The starting design is a 78-residue minibinder against the outer membrane lipoprotein Blc. Every structure and outcome here is computed, with binding judged from predicted interfaces rather than measured.

Target: MKLLRQCLLISISVLLLGCTGMPESVKPVSNFELNRYLGKWYEIARLDHSFERGLDNVSATYSLNDDGSVKVLNRGWDTEDLEWSEAEGKAKFVESKDIAHLKVSFFGPFYGSYVVYYLEPDYSVALVSGYNSDYFWILSRTPSIESSQLEKYVKRANVAGFDTENLIFPKHDKAQVN

Starting binder: MARKKRVVTIITDEEAKVLDGLDDATLDDLLSDKTKELLIAKGFDFDKDPEIIFVHARKFKDKDGNEKTKLIVLYETD

Predicted starting complex, target first:
Amino acid sequence: MKLLRQCLLISISVLLLGCTGMPESVKPVSNFELNRYLGKWYEIARLDHSFERGLDNVSATYSLNDDGSVKVLNRGWDTEDLEWSEAEGKAKFVESKDIAHLKVSFFGPFYGSYVVYYLEPDYSVALVSGYNSDYFWILSRTPSIESSQLEKYVKRANVAGFDTENLIFPKHDKAQVN
Amino acid sequence: MARKKRVVTIITDEEAKVLDGLDDATLDDLLSDKTKELLIAKGFDFDKDPEIIFVHARKFKDKDGNEKTKLIVLYETD
């Protein structure tokens, strides 16, 4: 059976929410303070997916647009072409501004889900899910974290059902110029 | 049963400027005829209106040093 889906409200017999869903095992952080989440984040870990394949030194920078949406600037070092690659996107809250569930577009009206389901109280590390368990990131304010801390985040991701055996840990050997 | 597929093509600078877009716009609405021909050559079938999972656009430099933008489309089809 072929399913036609949109991000809009459509009655669908399959639990594919398309653009704004999340795994059943995650819940977005409440009492989220966007102003504390802005700025630069380094990608400590990811599950591999086609839009970051072959990148290292991956970072994301979040800032406010004049209309209240979030500007997303993703940078990565392309290890095949040996050059920086950039993607600019726009993020909006799916629910209220105090629930860490956003949608991000990098082209047209095509949104991907962005769910912060774990966030350190000081906003130093975030665990982020996409619309299903194929999409997962560990983000940090610093380009590296201690091994014991990383082990705890990887275990938390494993408990949530992400395929942690296949995590990629990008190097950040260019962090000074990123 | 739906199958996940991926296609990558080059888009123009004008196409790449469209962020957020019109709420109900499709790839057919947003892309030039040339870009649509490139997608069709790679097996994308606009007539089937496949379900779009993600669309990503990423700037890079080609072999000659020219800045280009690639479009990555993840979609489901039968």

The binder's second strand lies along the target, with F54 and H56 against target F51 and the K59 backbone paired with target E86. Binder L27, L30 and V55 gather around target F107 and F110, while the loop containing V18 and D20 meets target G108, K90 and K92. Each round modifies the best design so far, called the parent.

## Round 1: positions 50 and 51

The replacements are P to F at position 50 and E to Y at position 51, where a loop enters strand 2. Neither original residue keeps a steady target contact. In this variant, predicted recognition is far poorer. No reliable pose emerges, perhaps because the proline or glutamate helps shape the binder itself.

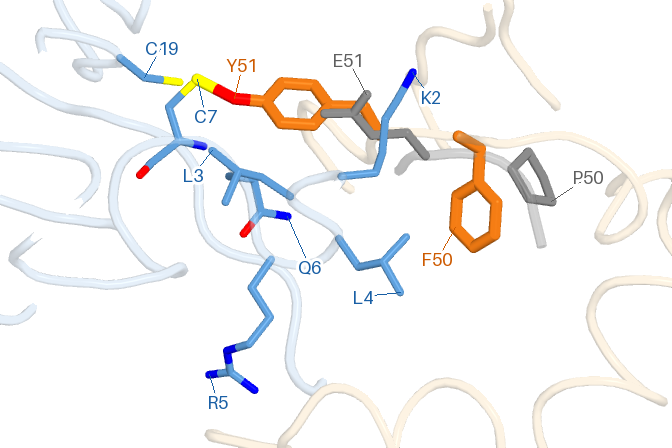
Binder replacements P50F and E51Y with target K2 to C7 and C19, showing old side chains in gray, new ones in orange and target residues in blue. Each close-up shows one of several predicted models, with close polar atoms joined by dashes; some don't hold up in repeat predictions, and the text doesn't count them.

## Round 2: position 23

Next is D to E at position 23, a loop residue that grazes target P109. Swap it in and the design is predicted to bind more strongly, making it the new parent. E23 still only brushes P109, while binder F54 gains packing against target F110. The longer side chain may let the loop settle differently.

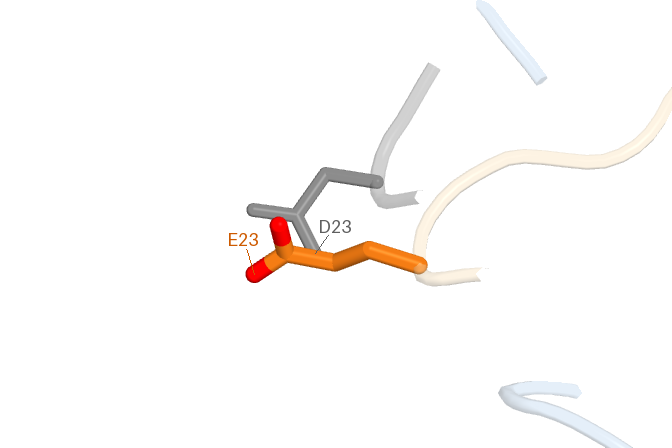
D23E, with the old binder overlaid on the new pose and no target residue near enough to draw.

## Round 3: positions 6 and 56

This round pairs R to L at position 6 with H to W at position 56. R6, in strand 1, rests on target S50 near the like-charged R53; H56 sits against target F51 and F106. The predicted outcome is a large loss of affinity, with no dependable pose. Tryptophan may be too bulky here, though either replacement could be responsible.

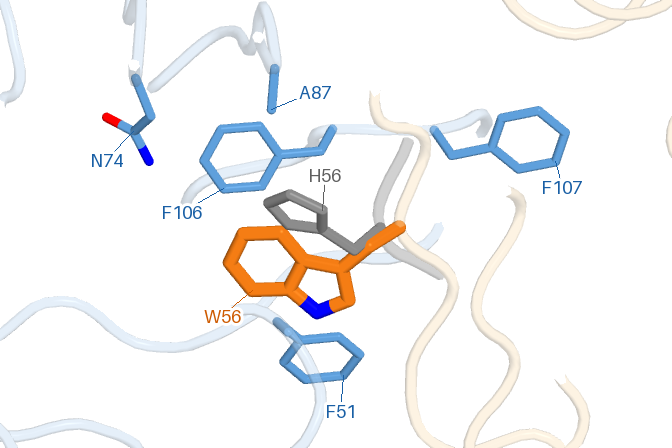
H56W with target F51, N74, A87, F106 and F107.

## Round 4: positions 54 and 72

Here we have F to L at position 54 and I to V at position 72. F54 contacts target F51, F106, F110, Y111 and G112, and I72, in strand 3, contacts F51. Modelled recognition is much poorer. Both new residues touch only F51, suggesting that leucine cannot fill the space the ring occupied, although valine may contribute too.

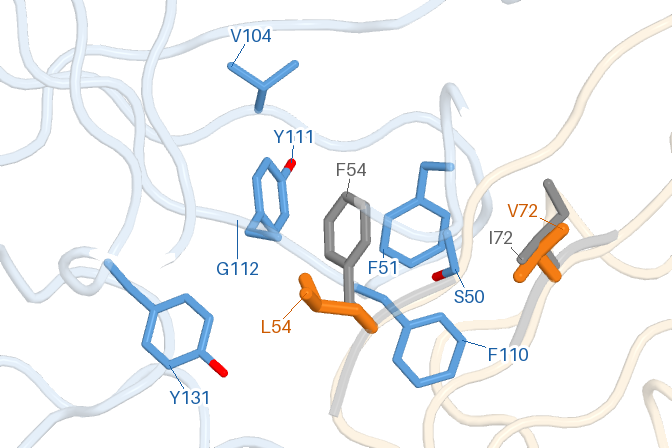
F54L and I72V with target S50, F51, V104, F110, Y111, G112 and Y131.

## Round 5: positions 56 and 74

The replacements are H to F at position 56 and L to E at position 74, in strand 3. Both originals lean on target F51, and H56 also on F106. With these in, the binder is expected to be weaker. F56 adds target A87, and E74 trades F51 for a hydrogen bond to target Y135. Binder F54 loses target F106, F110 and Y111, so the new contacts probably fail to repay the lost hydrophobic packing.

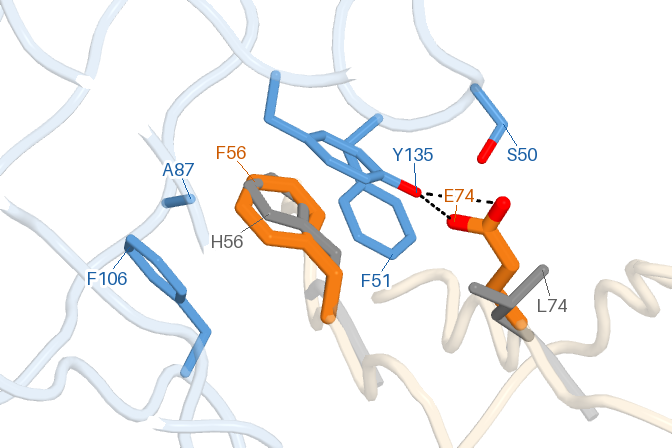
H56F and L74E with target S50, F51, A87, F106 and Y135.

## Round 6: positions 20 and 54

D to S at position 20 comes with F to K at position 54. In this parent, D20 touches target F107 and hydrogen bonds to the G108 backbone, while F54 occupies its aromatic patch. Predicted affinity falls sharply, and no convincing pose remains. Burying lysine among aromatic rings is probably costly, but the serine's effect cannot be separated.

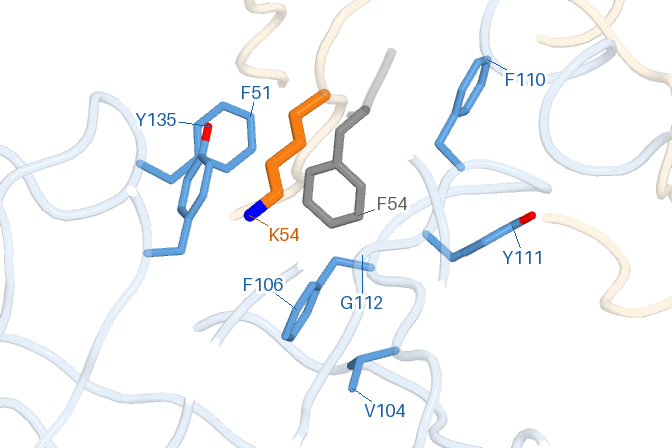
F54K with target F51, V104, F106, F110, Y111, G112 and Y135.

## Round 7: positions 9 and 16

Now take T to I at position 9 and A to L at position 16. T9, in strand 1, has no lasting target contact; A16, in the loop, rests on target F107. Predicted recognition is better, and this becomes the parent.

I9 makes no steady contact, and L16 only skims target F106 and F107. However, binder K17 gains a backbone hydrogen bond with target G108, and V18 settles against target S105 and F106. One or both replacements may reposition the loop.

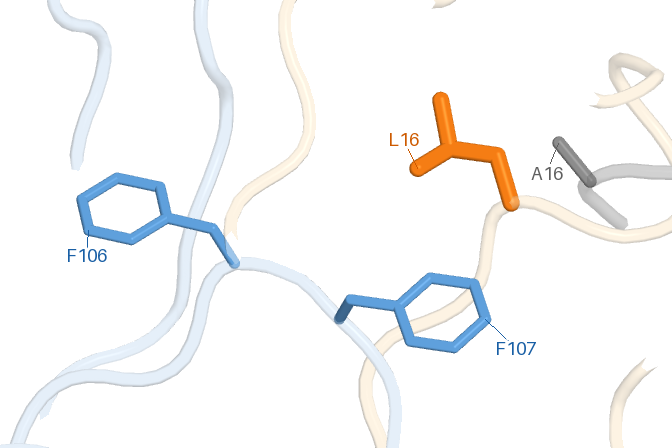
A16L with target F106 and F107.

## Round 8: positions 49 and 59

This round combines D to F at position 49 with K to Y at position 59. Loop residue D49 touches target K2 and forms a salt bridge with target R5; K59 pairs backbones with target E86. Swap these in and the predicted binding is far weaker, without a trustworthy pose. Losing the salt bridge and exposing a greasy ring could both hurt.

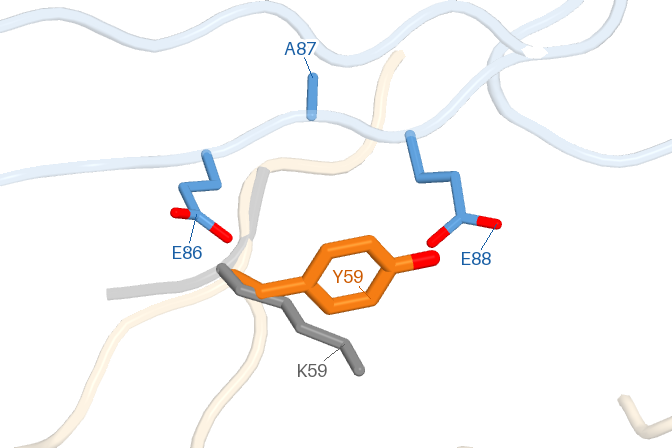
K59Y with target E86, A87 and E88.

## Round 9: positions 23 and 54

The replacements are E to Y at position 23, which grazes target P109, and F to Y at position 54, which contacts target F51, F106 and G112. The prediction is a large loss of affinity. Y23 finds no steady partner, Y54 exchanges F106 for target Y111, and binder K17 and V18 lose their recently gained contacts. The hydroxyl may fit poorly at 54, or Y23 may disturb the loop.

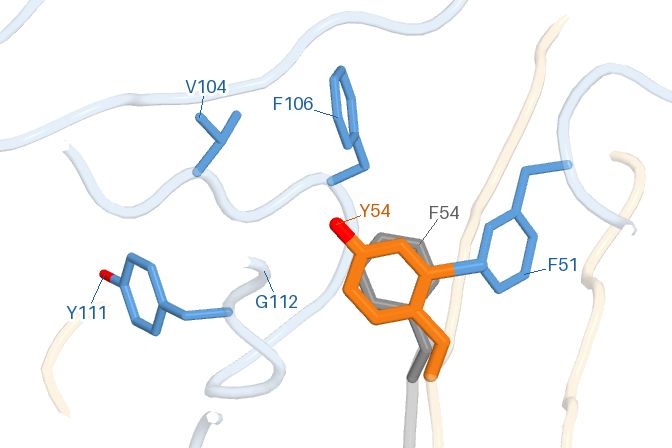
F54Y with target F51, V104, F106, Y111 and G112.

## Round 10: position 59

K to Y at position 59 now appears alone, at the residue whose backbone bonds to target E86. Computed recognition is poorer. That bond survives, but binder I11 loses target F107 and L19 loses packing on G108 and P109. Lysine may suit the acidic surroundings of target E86 and E88. The milder drop suggests that F49 added to the damage in round 8.

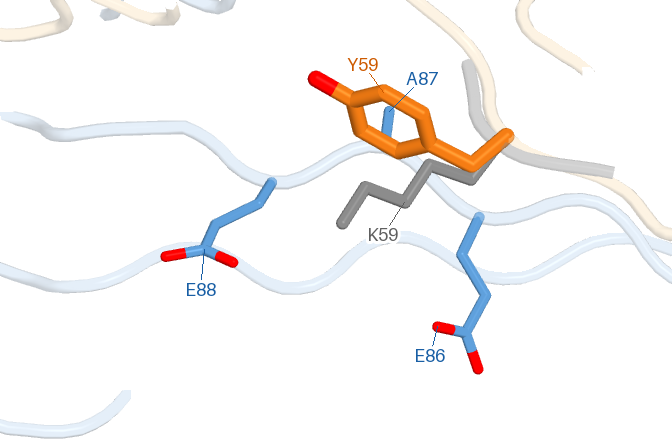
K59Y with target E86, A87 and E88.

## Round 11: position 18

Next is V to T at position 18, which lies against target S105 and F106. With threonine, the binder is predicted to be weaker. T18 has no steady contact, and binder K17 and L19 lose their backbone bonds to target G108. Since the two side chains are similar in shape, valine's hydrophobicity probably helps anchor this loop.

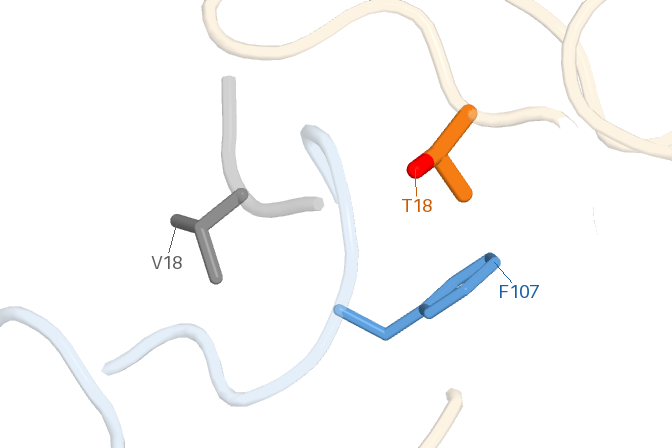
V18T with target F107, the old binder overlaid on the new pose.

## Round 12: positions 20 and 30

D to F at position 20 accompanies L to M at position 30. D20 forms a salt bridge with target K92, near the like-charged D67; loop residue L30 touches target F107. The expected outcome is a loss of affinity. F20 contacts target G89 and F106, and M30 adds G108, but binder K17 loses its G108 bond. Although binder E23 takes over the K92 bridge, the rearranged loop apparently fits less well.

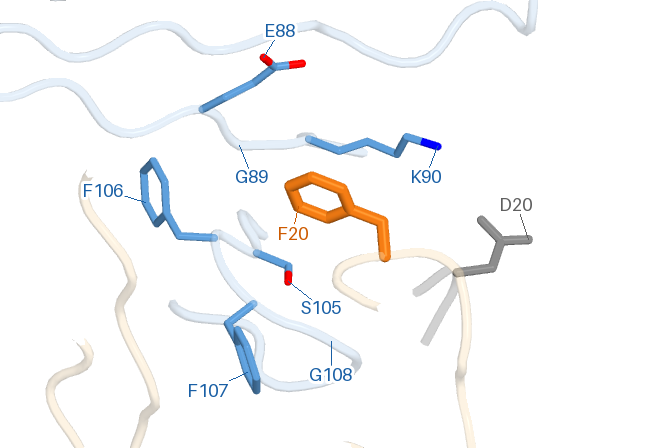
D20F with target E88 to K90 and S105 to G108, the old binder overlaid on the new pose.

## Round 13: position 17

The replacement is K to F at position 17, whose backbone bonds to target G108. Predicted recognition is essentially intact, and the parent stays. F17 keeps the bond, which plausibly needs no particular side chain.

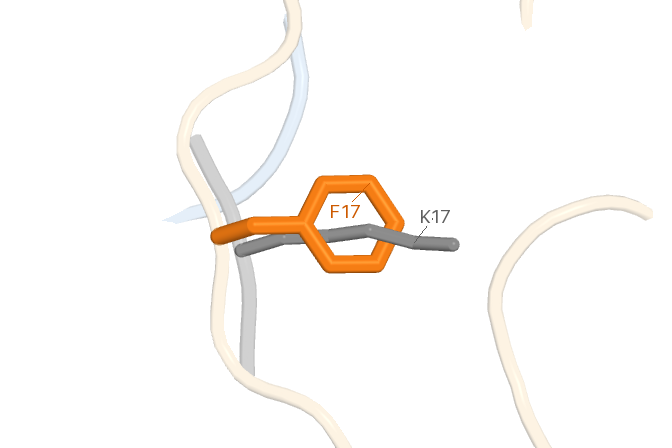
K17F, with no target residue near enough to draw.

## Round 14: positions 11 and 22

This round makes I to T at position 11 and L to E at position 22. I11, in strand 1, touches target F107; loop residue L22 has no steady partner. Swap both in and the modelled binding is far stronger, giving a new parent.

T11 has no steady contact and E22 merely brushes target P109. Elsewhere, binder L16 gains target F107, V18 gains G89, and R58 forms a salt bridge with target D78. Removing exposed hydrophobic groups may favor this arrangement, but the contacts do not fully explain the gain or separate the replacements.

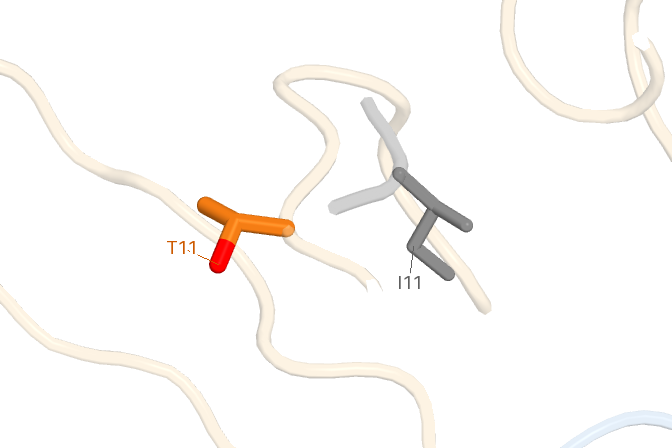
I11T, with the old binder overlaid on the new pose and no target residue near enough to draw.

## Round 15: positions 25 and 59

Here A to D at position 25 joins K to E at position 59. Loop residue A25 skims target P109 and F110; the K59 backbone bonds to target S85 and E86. Predicted affinity drops. The contacts are unchanged and offer no explanation, though E59 might repel nearby target glutamates, or D25 might sit badly beside hydrophobic residues.

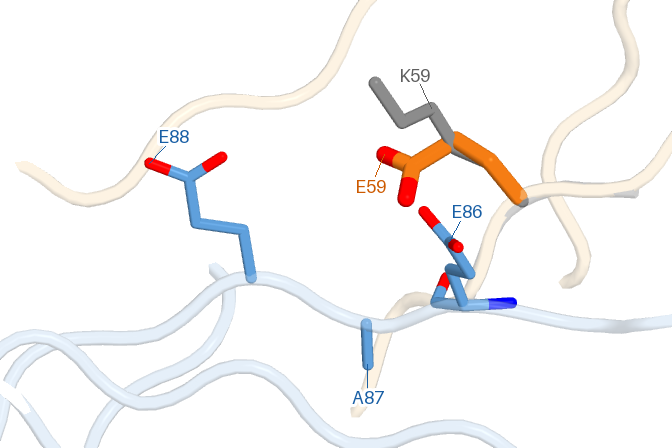
K59E with target E86, A87 and E88.

## Round 16: positions 5 and 19

The replacements are K to R at position 5 and L to V at position 19. K5, in strand 1, hydrogen bonds to target Y131; L19 touches target G108 and pairs backbones with it. Predicted recognition is about the same, so the parent stays. Both new residues keep these contacts, as their similar chemistry would suggest.

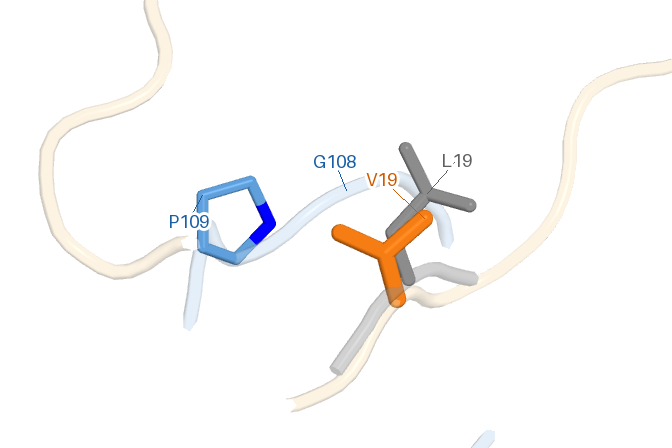
L19V with target G108 and P109.

## What the target favors

The best design comes from round 14 and carries T9I, I11T, A16L, L22E and D23E. It has a confidently modelled interface and is predicted to bind far better than the start.

Final binder: MARKKRVVIITTDEELKVLDGEEDATLDDLLSDKTKELLIAKGFDFDKDPEIIFVHARKFKDKDGNEKTKLIVLYETD

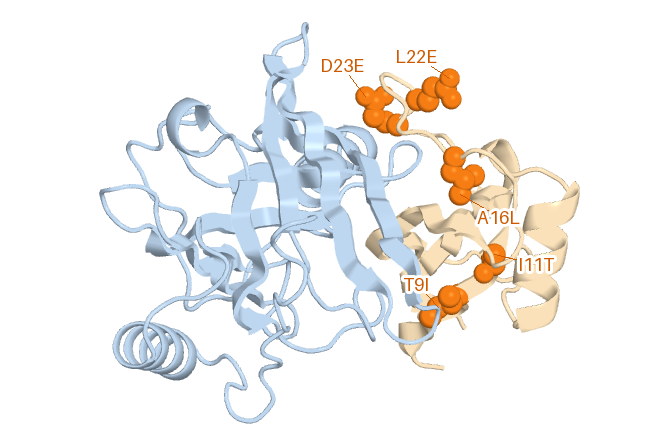
The final complex, with the target pale blue, the binder pale orange and side chains changed from the start as orange spheres.

The predictions favor hydrophobic cover for the target's exposed aromatics. Binder F54, H56, I72 and L74 surround target F51, while L16, L27, L30, L31 and V55 enclose target F107. Phenylalanine at 54 and histidine at 56 are the safest choices, although their alternatives were only tried alongside other replacements.

The binder loop does best with hydrophobic V18 against target F106 and the backbones of 17 and 19 bonded to target G108; those two side chains allow some variation. Around this core, the favored model pairs binder D20 with target K90 and K92, and binder R58 and K70 with target D78. Lysine is preferred at 59, beside the target's acidic strand, and polar residues at 11 and 22 are favored as a pair.

The predictions argue against making position 18 polar, shrinking or charging position 54, and adding aromatic rings at peripheral positions such as 49 to 51 or 59.